# Recognition of a Phosphotransferase IIB Subunit by a Nanobody

A surface that mixes exposed hydrocarbon, polar loops and lysines poses a threefold problem: a partner must cover the nonpolar patches, replace the hydrogen bonds of displaced water, and accommodate positive charge. The target here, the lactose/cellobiose-specific IIB subunit of a Streptobacillus phosphotransferase system, presented such a surface. All structures and outcomes below were predicted by computation, and none was tested experimentally.

Target sequence: MKVLAVCGSGTGTSMILKTTMKKIVDKGIKIEIDTCTIDELSKKIEGVDIVVCSDKLAPKVDAKDKKLISVKNILDDVEVLEKLNETGLI

Starting nanobody: EVQLVESGGGVVQPGGSLRLSCAASGFTSPILESYWYRQAAGIERELIASISDRGIIFYVDSVKGRFTISRDNSENTMYLQMNSLRAEDTGLYYCAKVTEDEDDDDDYDDNPLYWGQGTLVTVSS

A model of the two together, with the target as the first chain:
């Protein structure tokens, strides 16, 4: 299971999302988490199962045929877990 | 100007201890979360510990019970106490901090992430 966190240009949001997801990934869950900027997304999206971003960035994110989740608070591990579970892929 | 300066790295024997410091200055936006990362040669930086603005602490399993993150807000300094060090703990240790996004002039919502330059920890006999 590969999850790609997307940010605008400064990489802070995607790194925070990666960190938040690591806090909720514990024993038994095997997900690979990577990050990119929106400009890199088309290059990195191949082989990805889930794309994650903030609610504000979501309208600009072209996840193509991948599942897209967005969150209001990128530090909220409960919200992120809920959104990941809603995809049905984890 | 935002600055993060790590210190406290050095050479220690297996089983030894080090205390890293991350002194912060120049921040004008609220800090939302602070991190310690490490990078061994040829490997991506990996998260090892975090502390949120509300004091919520997280450790990855490989350091839990051996490392302690803490902070002194009166001195704008974050610490990493590293005990029971092992050869695999060798690497360049970075502090990082993320802030609120003050400027919405572009089309993106992107929280700034700031990095220090790193302090080297070598665990060898």
């Amino acid at each position: 299971m590969k999850v790609l966190a997307v940010c605008g240009s400064g990489t802070g949001t995607s790194m925070i999302l990666k960190t938040t997801m690591k806090k909720i990934v514990d024993k038994g869950i095997k997900i690979e988490i990577d990050t990119c900027t929106i400009d890199e997304l088309s290059k990195k999206i191949e082989g990805v199962d889930i794309v994650v971003c903030s609610d504000k960035l979501a309208p600009k994110v072209d996840a193509k045929d991948k599942k897209l989740i967005s969150v209001k608070n990128i530090l909220d591990d409960v919200e992120v877990l809920e959104k990941l579970n809603e995809t049905g892929l984890i | 100007e935002v600055q993060l300066v790590e210190s406290g790295g050095g050479v220690v024997q297996p089983g030894g201890s080090l205390r890293l410091s991350c002194a912060a200055s120049g921040f004008t936006s609220p800090i939302l979360e602070s991190y310690w990362y490490r990078q061994a040669a040829g490997i991506e930086r990996e998260l090892i510990a975090s502390i949120s603005d509300r004091g919520i602490i997280f450790y990855v399993d490989s350091v839990k019970g051996r490392f302690t993150i803490s902070r002194d807000n009166s001195e704008n300094t974050m610490y990493l106490q590293m005990n029971s060090l092992r050869a695999e703990d060798t690497g360049l240790y970075y502090c990082a901090k993320v802030t609120e996004d003050e400027d919405d002039d572009d089309d993106y919502d992107d929280n700034p992430l700031y990095w220090g330059q790193g302090t080297l920890v070598t665990v060898s006999s």

Numbering is sequential along each chain, without an antibody scheme. Each candidate was compared with the parent sequence, the best design up to that point, and its substitutions were kept only if it came out ahead.

## Glu33 to Asp and Phe58 to Gln

In the binder's CDR1, Glu33 formed a salt bridge with target Lys23 and touched target Leu75, while Phe58 in CDR2 lay against the same lysine. Substituting Asp and Gln sharply decreased predicted affinity. No reliable pose emerged; either the shorter acid or the missing ring could have been responsible.

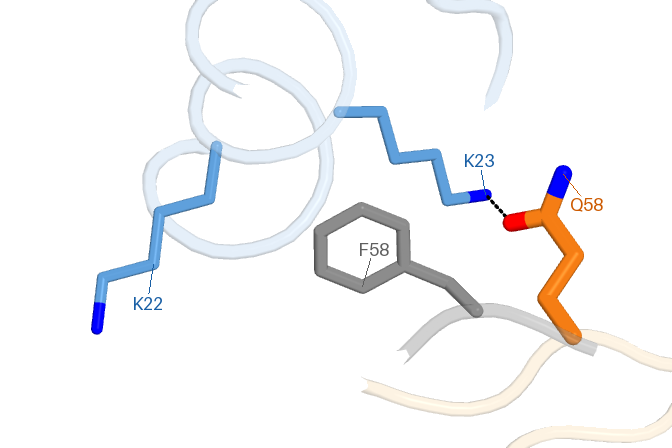
Phe58 to Gln, with the old side chain gray, the new one orange, and target Lys22 and Lys23 blue. Throughout, dashed lines are the polar contacts of just the one model drawn; the description keeps to bonds found in a majority of the models.

## Val98 to Ala and Asp101 to Asn

In CDR3, Val98 rested on target Ile16, whereas Asp101 had no lasting partner. The candidate with Ala and Asn came out ahead in the prediction and became the parent sequence. Ala98 only grazed Ile16, binder Asp110 gained contact with target Lys56, and binder Asn111 lost a hydrogen bond to target Thr13. These mixed changes did not explain the gain.

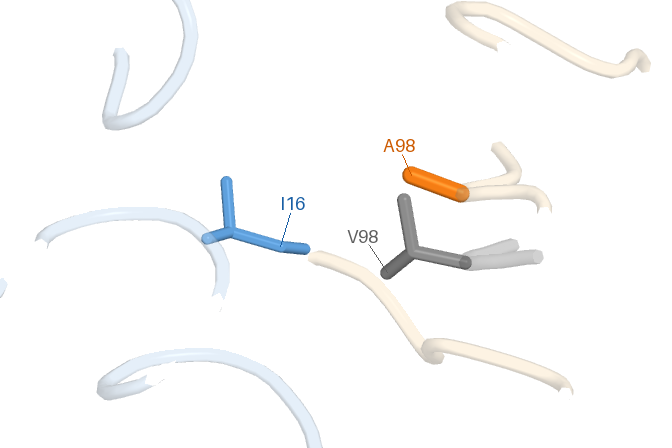
Val98 to Ala beside target Ile16.

## Ser50 to Arg and Asp109 to Glu

Ser50 in CDR2 brushed target Lys23, and Asp109 in CDR3 hydrogen-bonded to target Thr13. The calculation strongly disfavored Arg and Glu in their places and gave no dependable pose. Repulsion from the lysine and an overlong acid were both plausible causes.

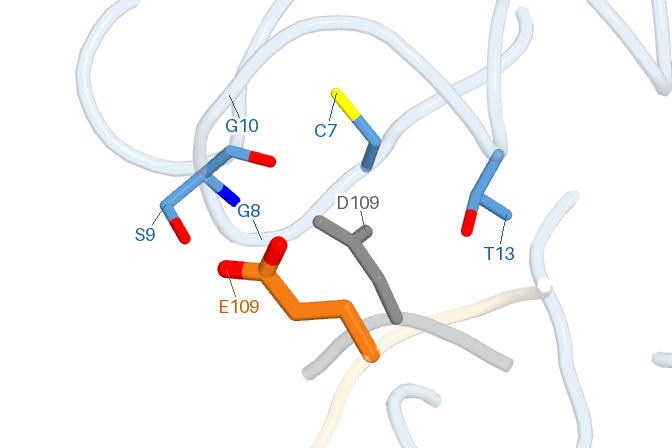
Asp109 to Glu, overlaid on the parent pose, near target Gly8, Ser9 and Thr13.

## Asp106 to Thr and Asn111 to Gly

Within CDR3, Asp106 skimmed target Lys56 and Asn111 lay against target Ile74. With Thr and Gly, predicted affinity fell steeply. The complex was poorly defined, perhaps because glycine removed packing and loosened the loop, although its effect was not isolated.

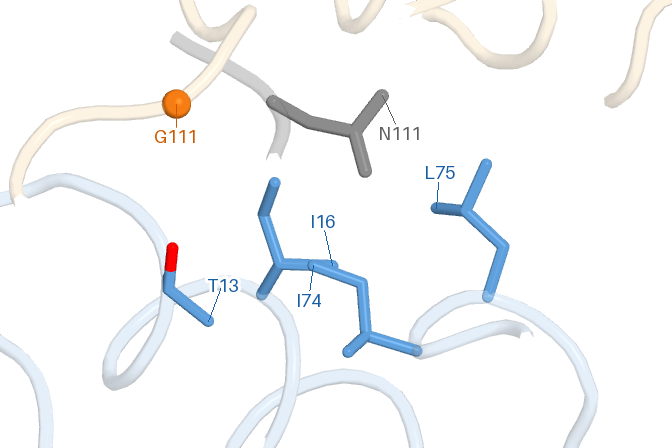
Asn111 to Gly among target Thr13, Ile16, Ile74 and Leu75.

## Asp109 to His and Leu113 to Val

His replaced the acid bonded to target Thr13, and Val shortened the CDR3 leucine covering target Met15 and Ile16. This candidate came out far behind in the prediction, without a credible pose. Polar and nonpolar contacts may both have suffered.

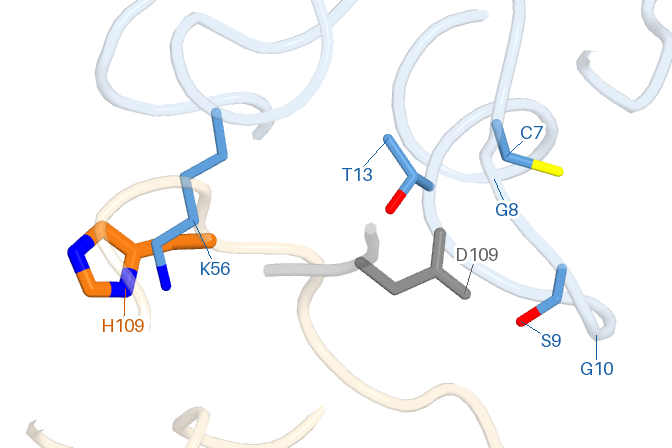
Asp109 to His, overlaid on the parent pose, near target Gly8, Thr13 and Lys56.

## Phe58 to Glu

Binder Phe58 leaned on target Lys23 and Asp26. Substituting Glu alone greatly decreased predicted affinity and left the pose uncertain. Any attraction to the lysine was probably outweighed by lost ring packing and repulsion from the aspartate.

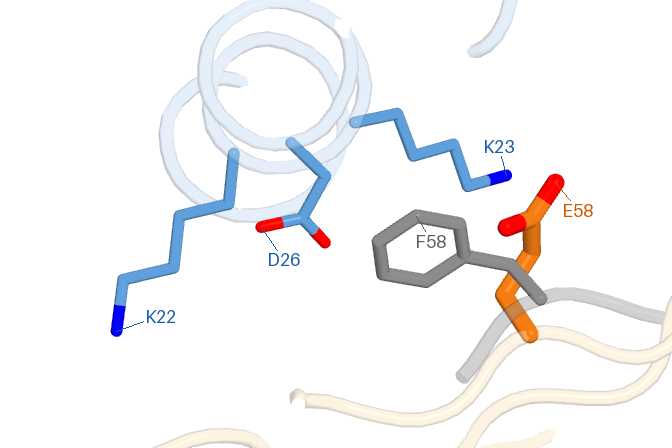
Phe58 to Glu near target Lys22, Lys23 and Asp26.

## Phe58 to Trp and Ala98 to Met

Trp enlarged the ring beside target Lys23 and Asp26, while Met replaced the alanine grazing target Ile16. The pair was heavily disfavored by the calculation. No trustworthy pose remained, possibly because of crowding at either position.

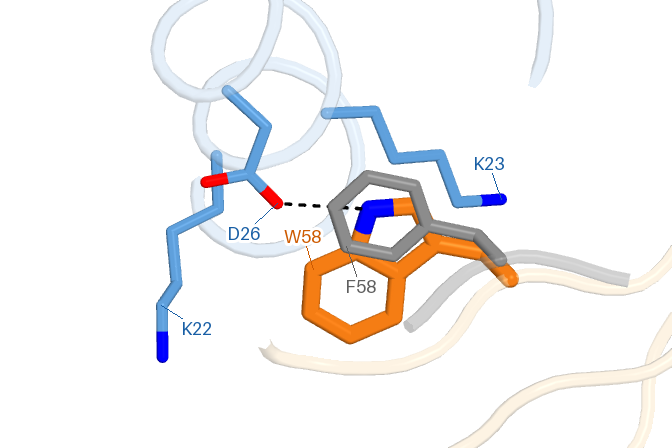
Phe58 to Trp near target Lys22, Lys23 and Asp26.

## Tyr108 to Val

Tyr108 in CDR3 spanned target Gly8, Leu57 and Lys60. Val left predicted affinity essentially unchanged and was not kept. It merely brushed target Thr11, but new contacts elsewhere, including a hydrogen bond from binder Asp110 to the target's Gly8 backbone, may have compensated.

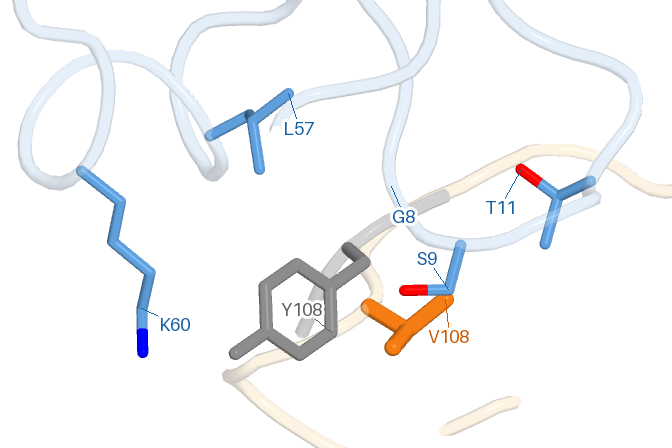
Tyr108 to Val amid target Gly8, Thr11, Leu57 and Lys60.

## Asp106 to Glu

This substitution lengthened an acid that scarcely reached target Lys56. The candidate finished about level in the prediction, so the parent sequence stood. Glu106 found no persistent partner, suggesting that neither side chain contributed much.

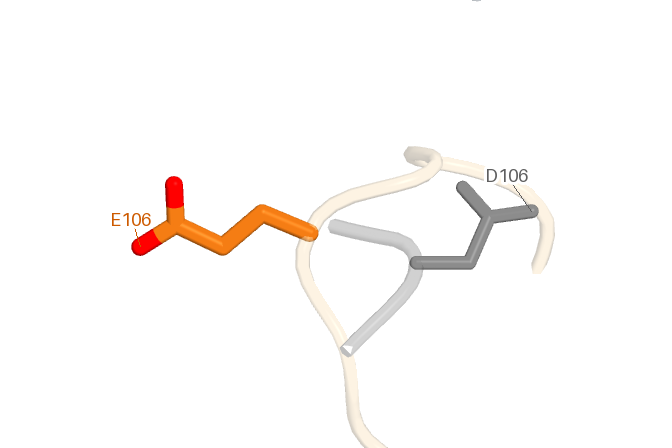
Asp106 to Glu, with no target residue near enough to draw.

## Asn111 to Thr

Binder Asn111, which touched target Ile74, was exchanged for the branched Thr. Predicted affinity increased, and the substitution was carried forward. Thr111 contacted both Ile16 and Ile74 of the target, while its backbone made two hydrogen bonds with target Thr13. Branching probably steadied the backbone and offered a methyl group to the isoleucines.

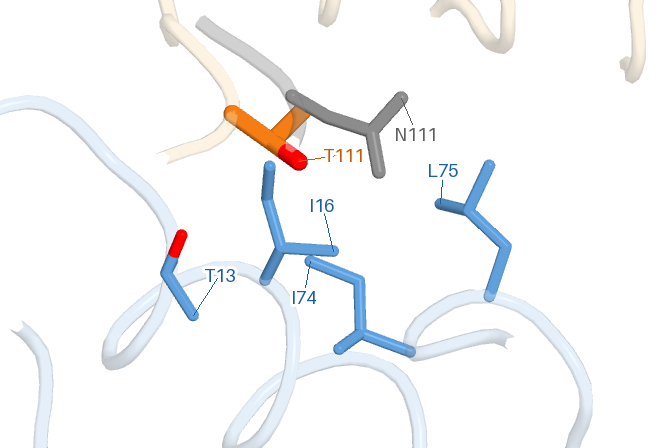
Asn111 to Thr among target Thr13, Ile16, Ile74 and Leu75.

## Tyr59 to Arg and Asp109 to Leu

Tyr59 in CDR2 lightly touched target Asp26, and binder Asp109 now formed a salt bridge with target Lys56. The Arg and Leu candidate fell behind in the prediction. Arg59 had no stable contact, and Leu109 still met the lysine but could not pair with its charge, a likely cost.

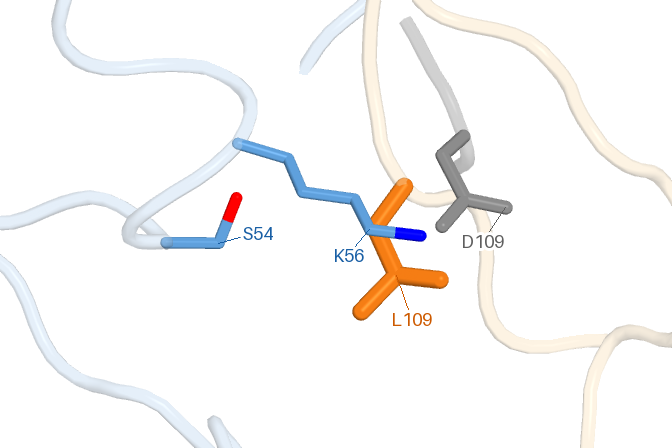
Asp109 to Leu beside target Ser54 and Lys56.

## Phe58 to His and Thr111 to Asn

His replaced the ring on target Lys23 and Asp26, and Asn replaced the threonine engaging target Thr13, Ile16 and Ile74. The calculation disfavored the combination. His58 kept its packing and added a hydrogen bond to Asp26, but Asn111 traded the threonine's contacts for target Leu75. That reversion may have been enough to cause the decline.

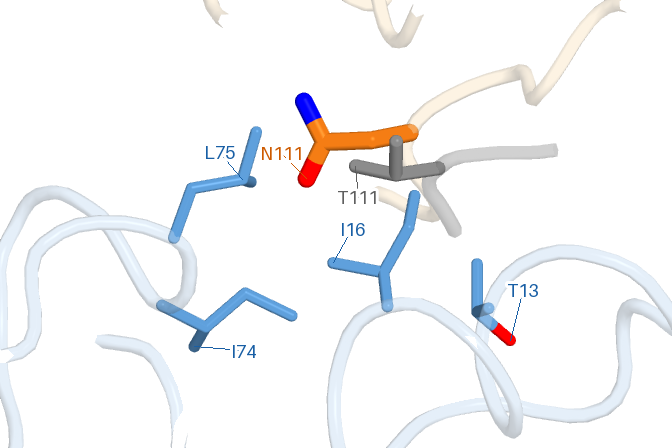
Thr111 to Asn among target Thr13, Ile16, Ile74 and Leu75.

## Phe58 to Arg

A cation took the place of the phenyl ring lying on target Lys23 and Asp26. Predicted affinity decreased. Arg58 kept contact with Lys23, left Asp26 and formed a salt bridge with target Asp77. An ion pair, costly to desolvate, apparently could not replace the neutral ring.

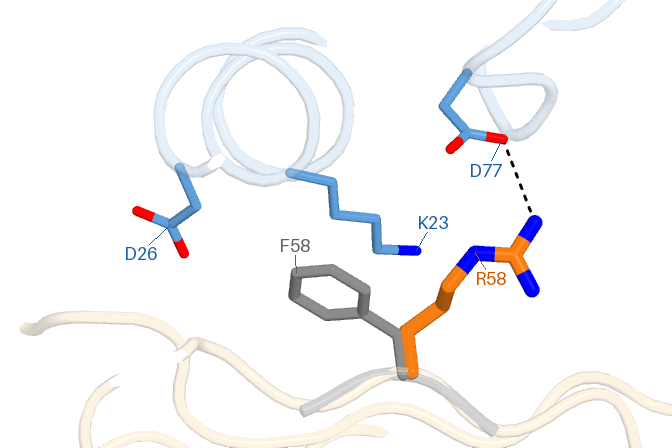
Phe58 to Arg with target Lys23, Asp26 and Asp77.

## Tyr59 to Asn and Thr111 to Gln

Binder Tyr59 grazed target Asp26, while Thr111 held target Thr13, Ile16 and Ile74. With Asn and Gln, the candidate came out behind in the prediction. Asn59 lacked a steady partner, and Gln111 kept the packing but only one bond to Thr13. Binder Asp110 also lost its bonds to the target backbone, suggesting a less well seated loop.

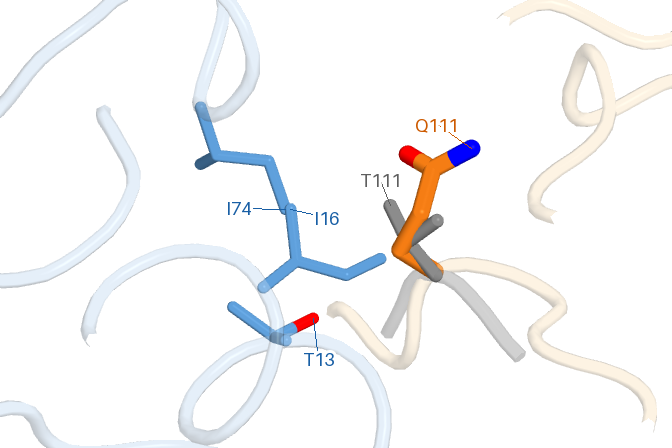
Thr111 to Gln beside target Thr13, Ile16 and Ile74.

## Asp107 to Pro and Pro112 to Lys

Both CDR3 residues made only glancing contacts, Asp107 with target Lys60 and Pro112 with target Thr11 and Ile16. The calculation favored Pro and Lys, and both entered the parent sequence. Pro107 stayed peripheral, while Lys112 settled against Thr11. Binder Asp109 gained hydrogen bonds to target Gly8 and Thr11 as binder Asp110 lost those to target Gly8 and Ser9. Relocating the proline may have reshaped the loop, though neither substitution could be credited alone.

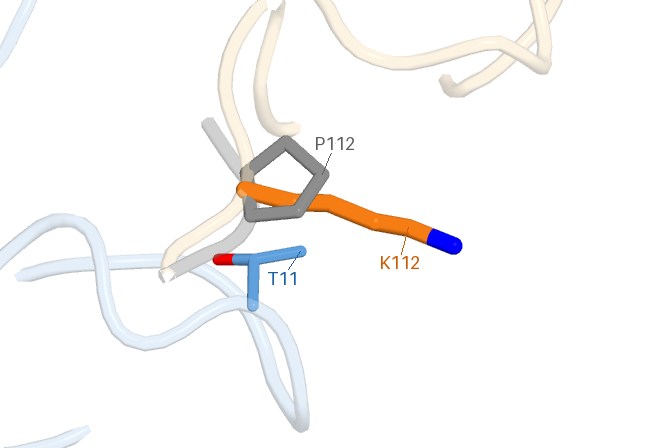
Pro112 to Lys beside target Thr11.

## Leu32 to Val and Tyr108 to Trp

Leu32 in CDR1 touched target Leu75, and binder Tyr108 covered target Gly8, Leu57 and Lys60. Val and Trp together lowered predicted affinity. Both kept those partners, and Trp108 added target Ile38. Binder Asp110 lost its packing against target Lys56, but the contacts gave no clear explanation.

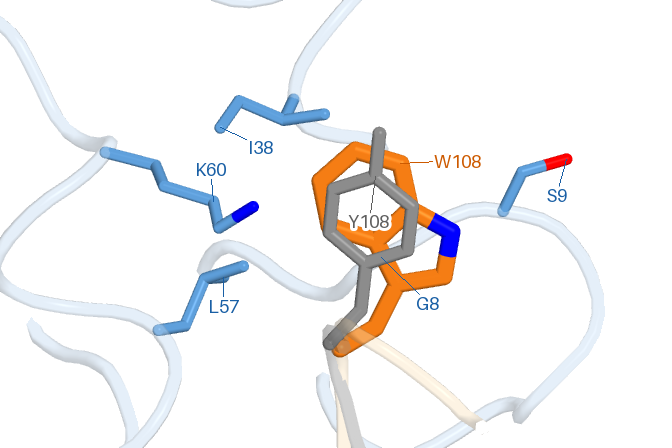
Tyr108 to Trp amid target Gly8, Ile38, Leu57 and Lys60.

## Asp110 to Glu

Asp110 in CDR3 lay against target Lys56 in a salt bridge. Lengthening it to Glu put the candidate far behind in the prediction. The pose shifted, Glu110 only skimmed target Thr13, and neighboring binder residues lost contacts. Reach, as well as charge, appeared to matter.

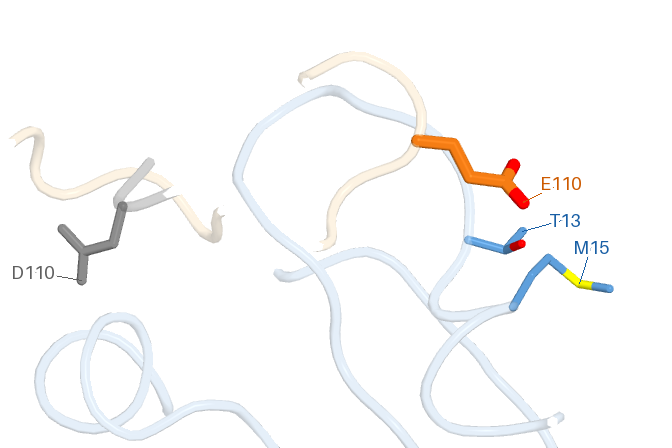
Asp110 to Glu, with the parent overlaid on the new pose, near target Thr13 and Met15.

## What the predictions favored

The best design carried Val98 to Ala, Asp101 to Asn, Asp107 to Pro, Asn111 to Thr and Pro112 to Lys. It came out far ahead of the start in the prediction, with a confidently modelled interface.

Best sequence: EVQLVESGGGVVQPGGSLRLSCAASGFTSPILESYWYRQAAGIERELIASISDRGIIFYVDSVKGRFTISRDNSENTMYLQMNSLRAEDTGLYYCAKATENEDDDDPYDDTKLYWGQGTLVTVSS

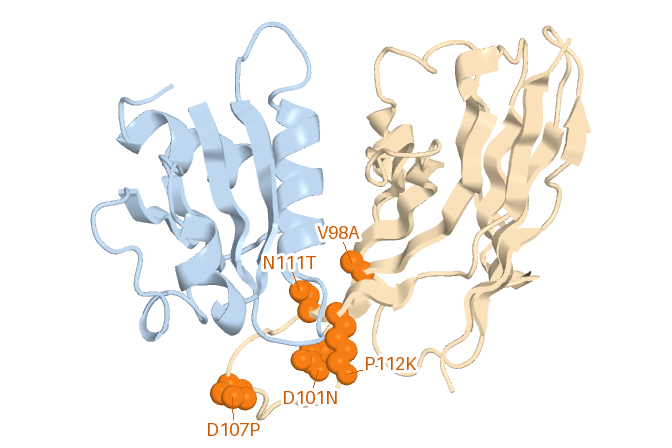
The whole complex, with the target pale blue, the binder pale orange and the substituted side chains as orange spheres.

The predictions favored nonpolar cover for the target's helical face and adjoining loop. Binder Tyr37, Leu113 and Trp115 met target Met15; Tyr35 and Leu47 met target Thr19; and Leu32 met target Leu75. Binder Glu33, Glu44 and Asp110 paired with target Lys23, Lys18 and Lys56, respectively, while binder Asp109 hydrogen-bonded to target Gly8, Thr11 and Thr13.

Single substitutions gave the clearest computed preferences: a neutral phenyl ring at binder position 58, a short acid at 110, and a small branched Thr at 111, which ultimately kept its contact with target Ile74 but not its hydrogen bonds. Position 106 tolerated Glu, and 108 tolerated Val. The calculations argued against either charge at 58 and a longer acid at 110. Less certainly, because the substitutions were paired, they also disfavored bulk at 50 or 98, shortening at 33 or 113, and replacement of Asp109.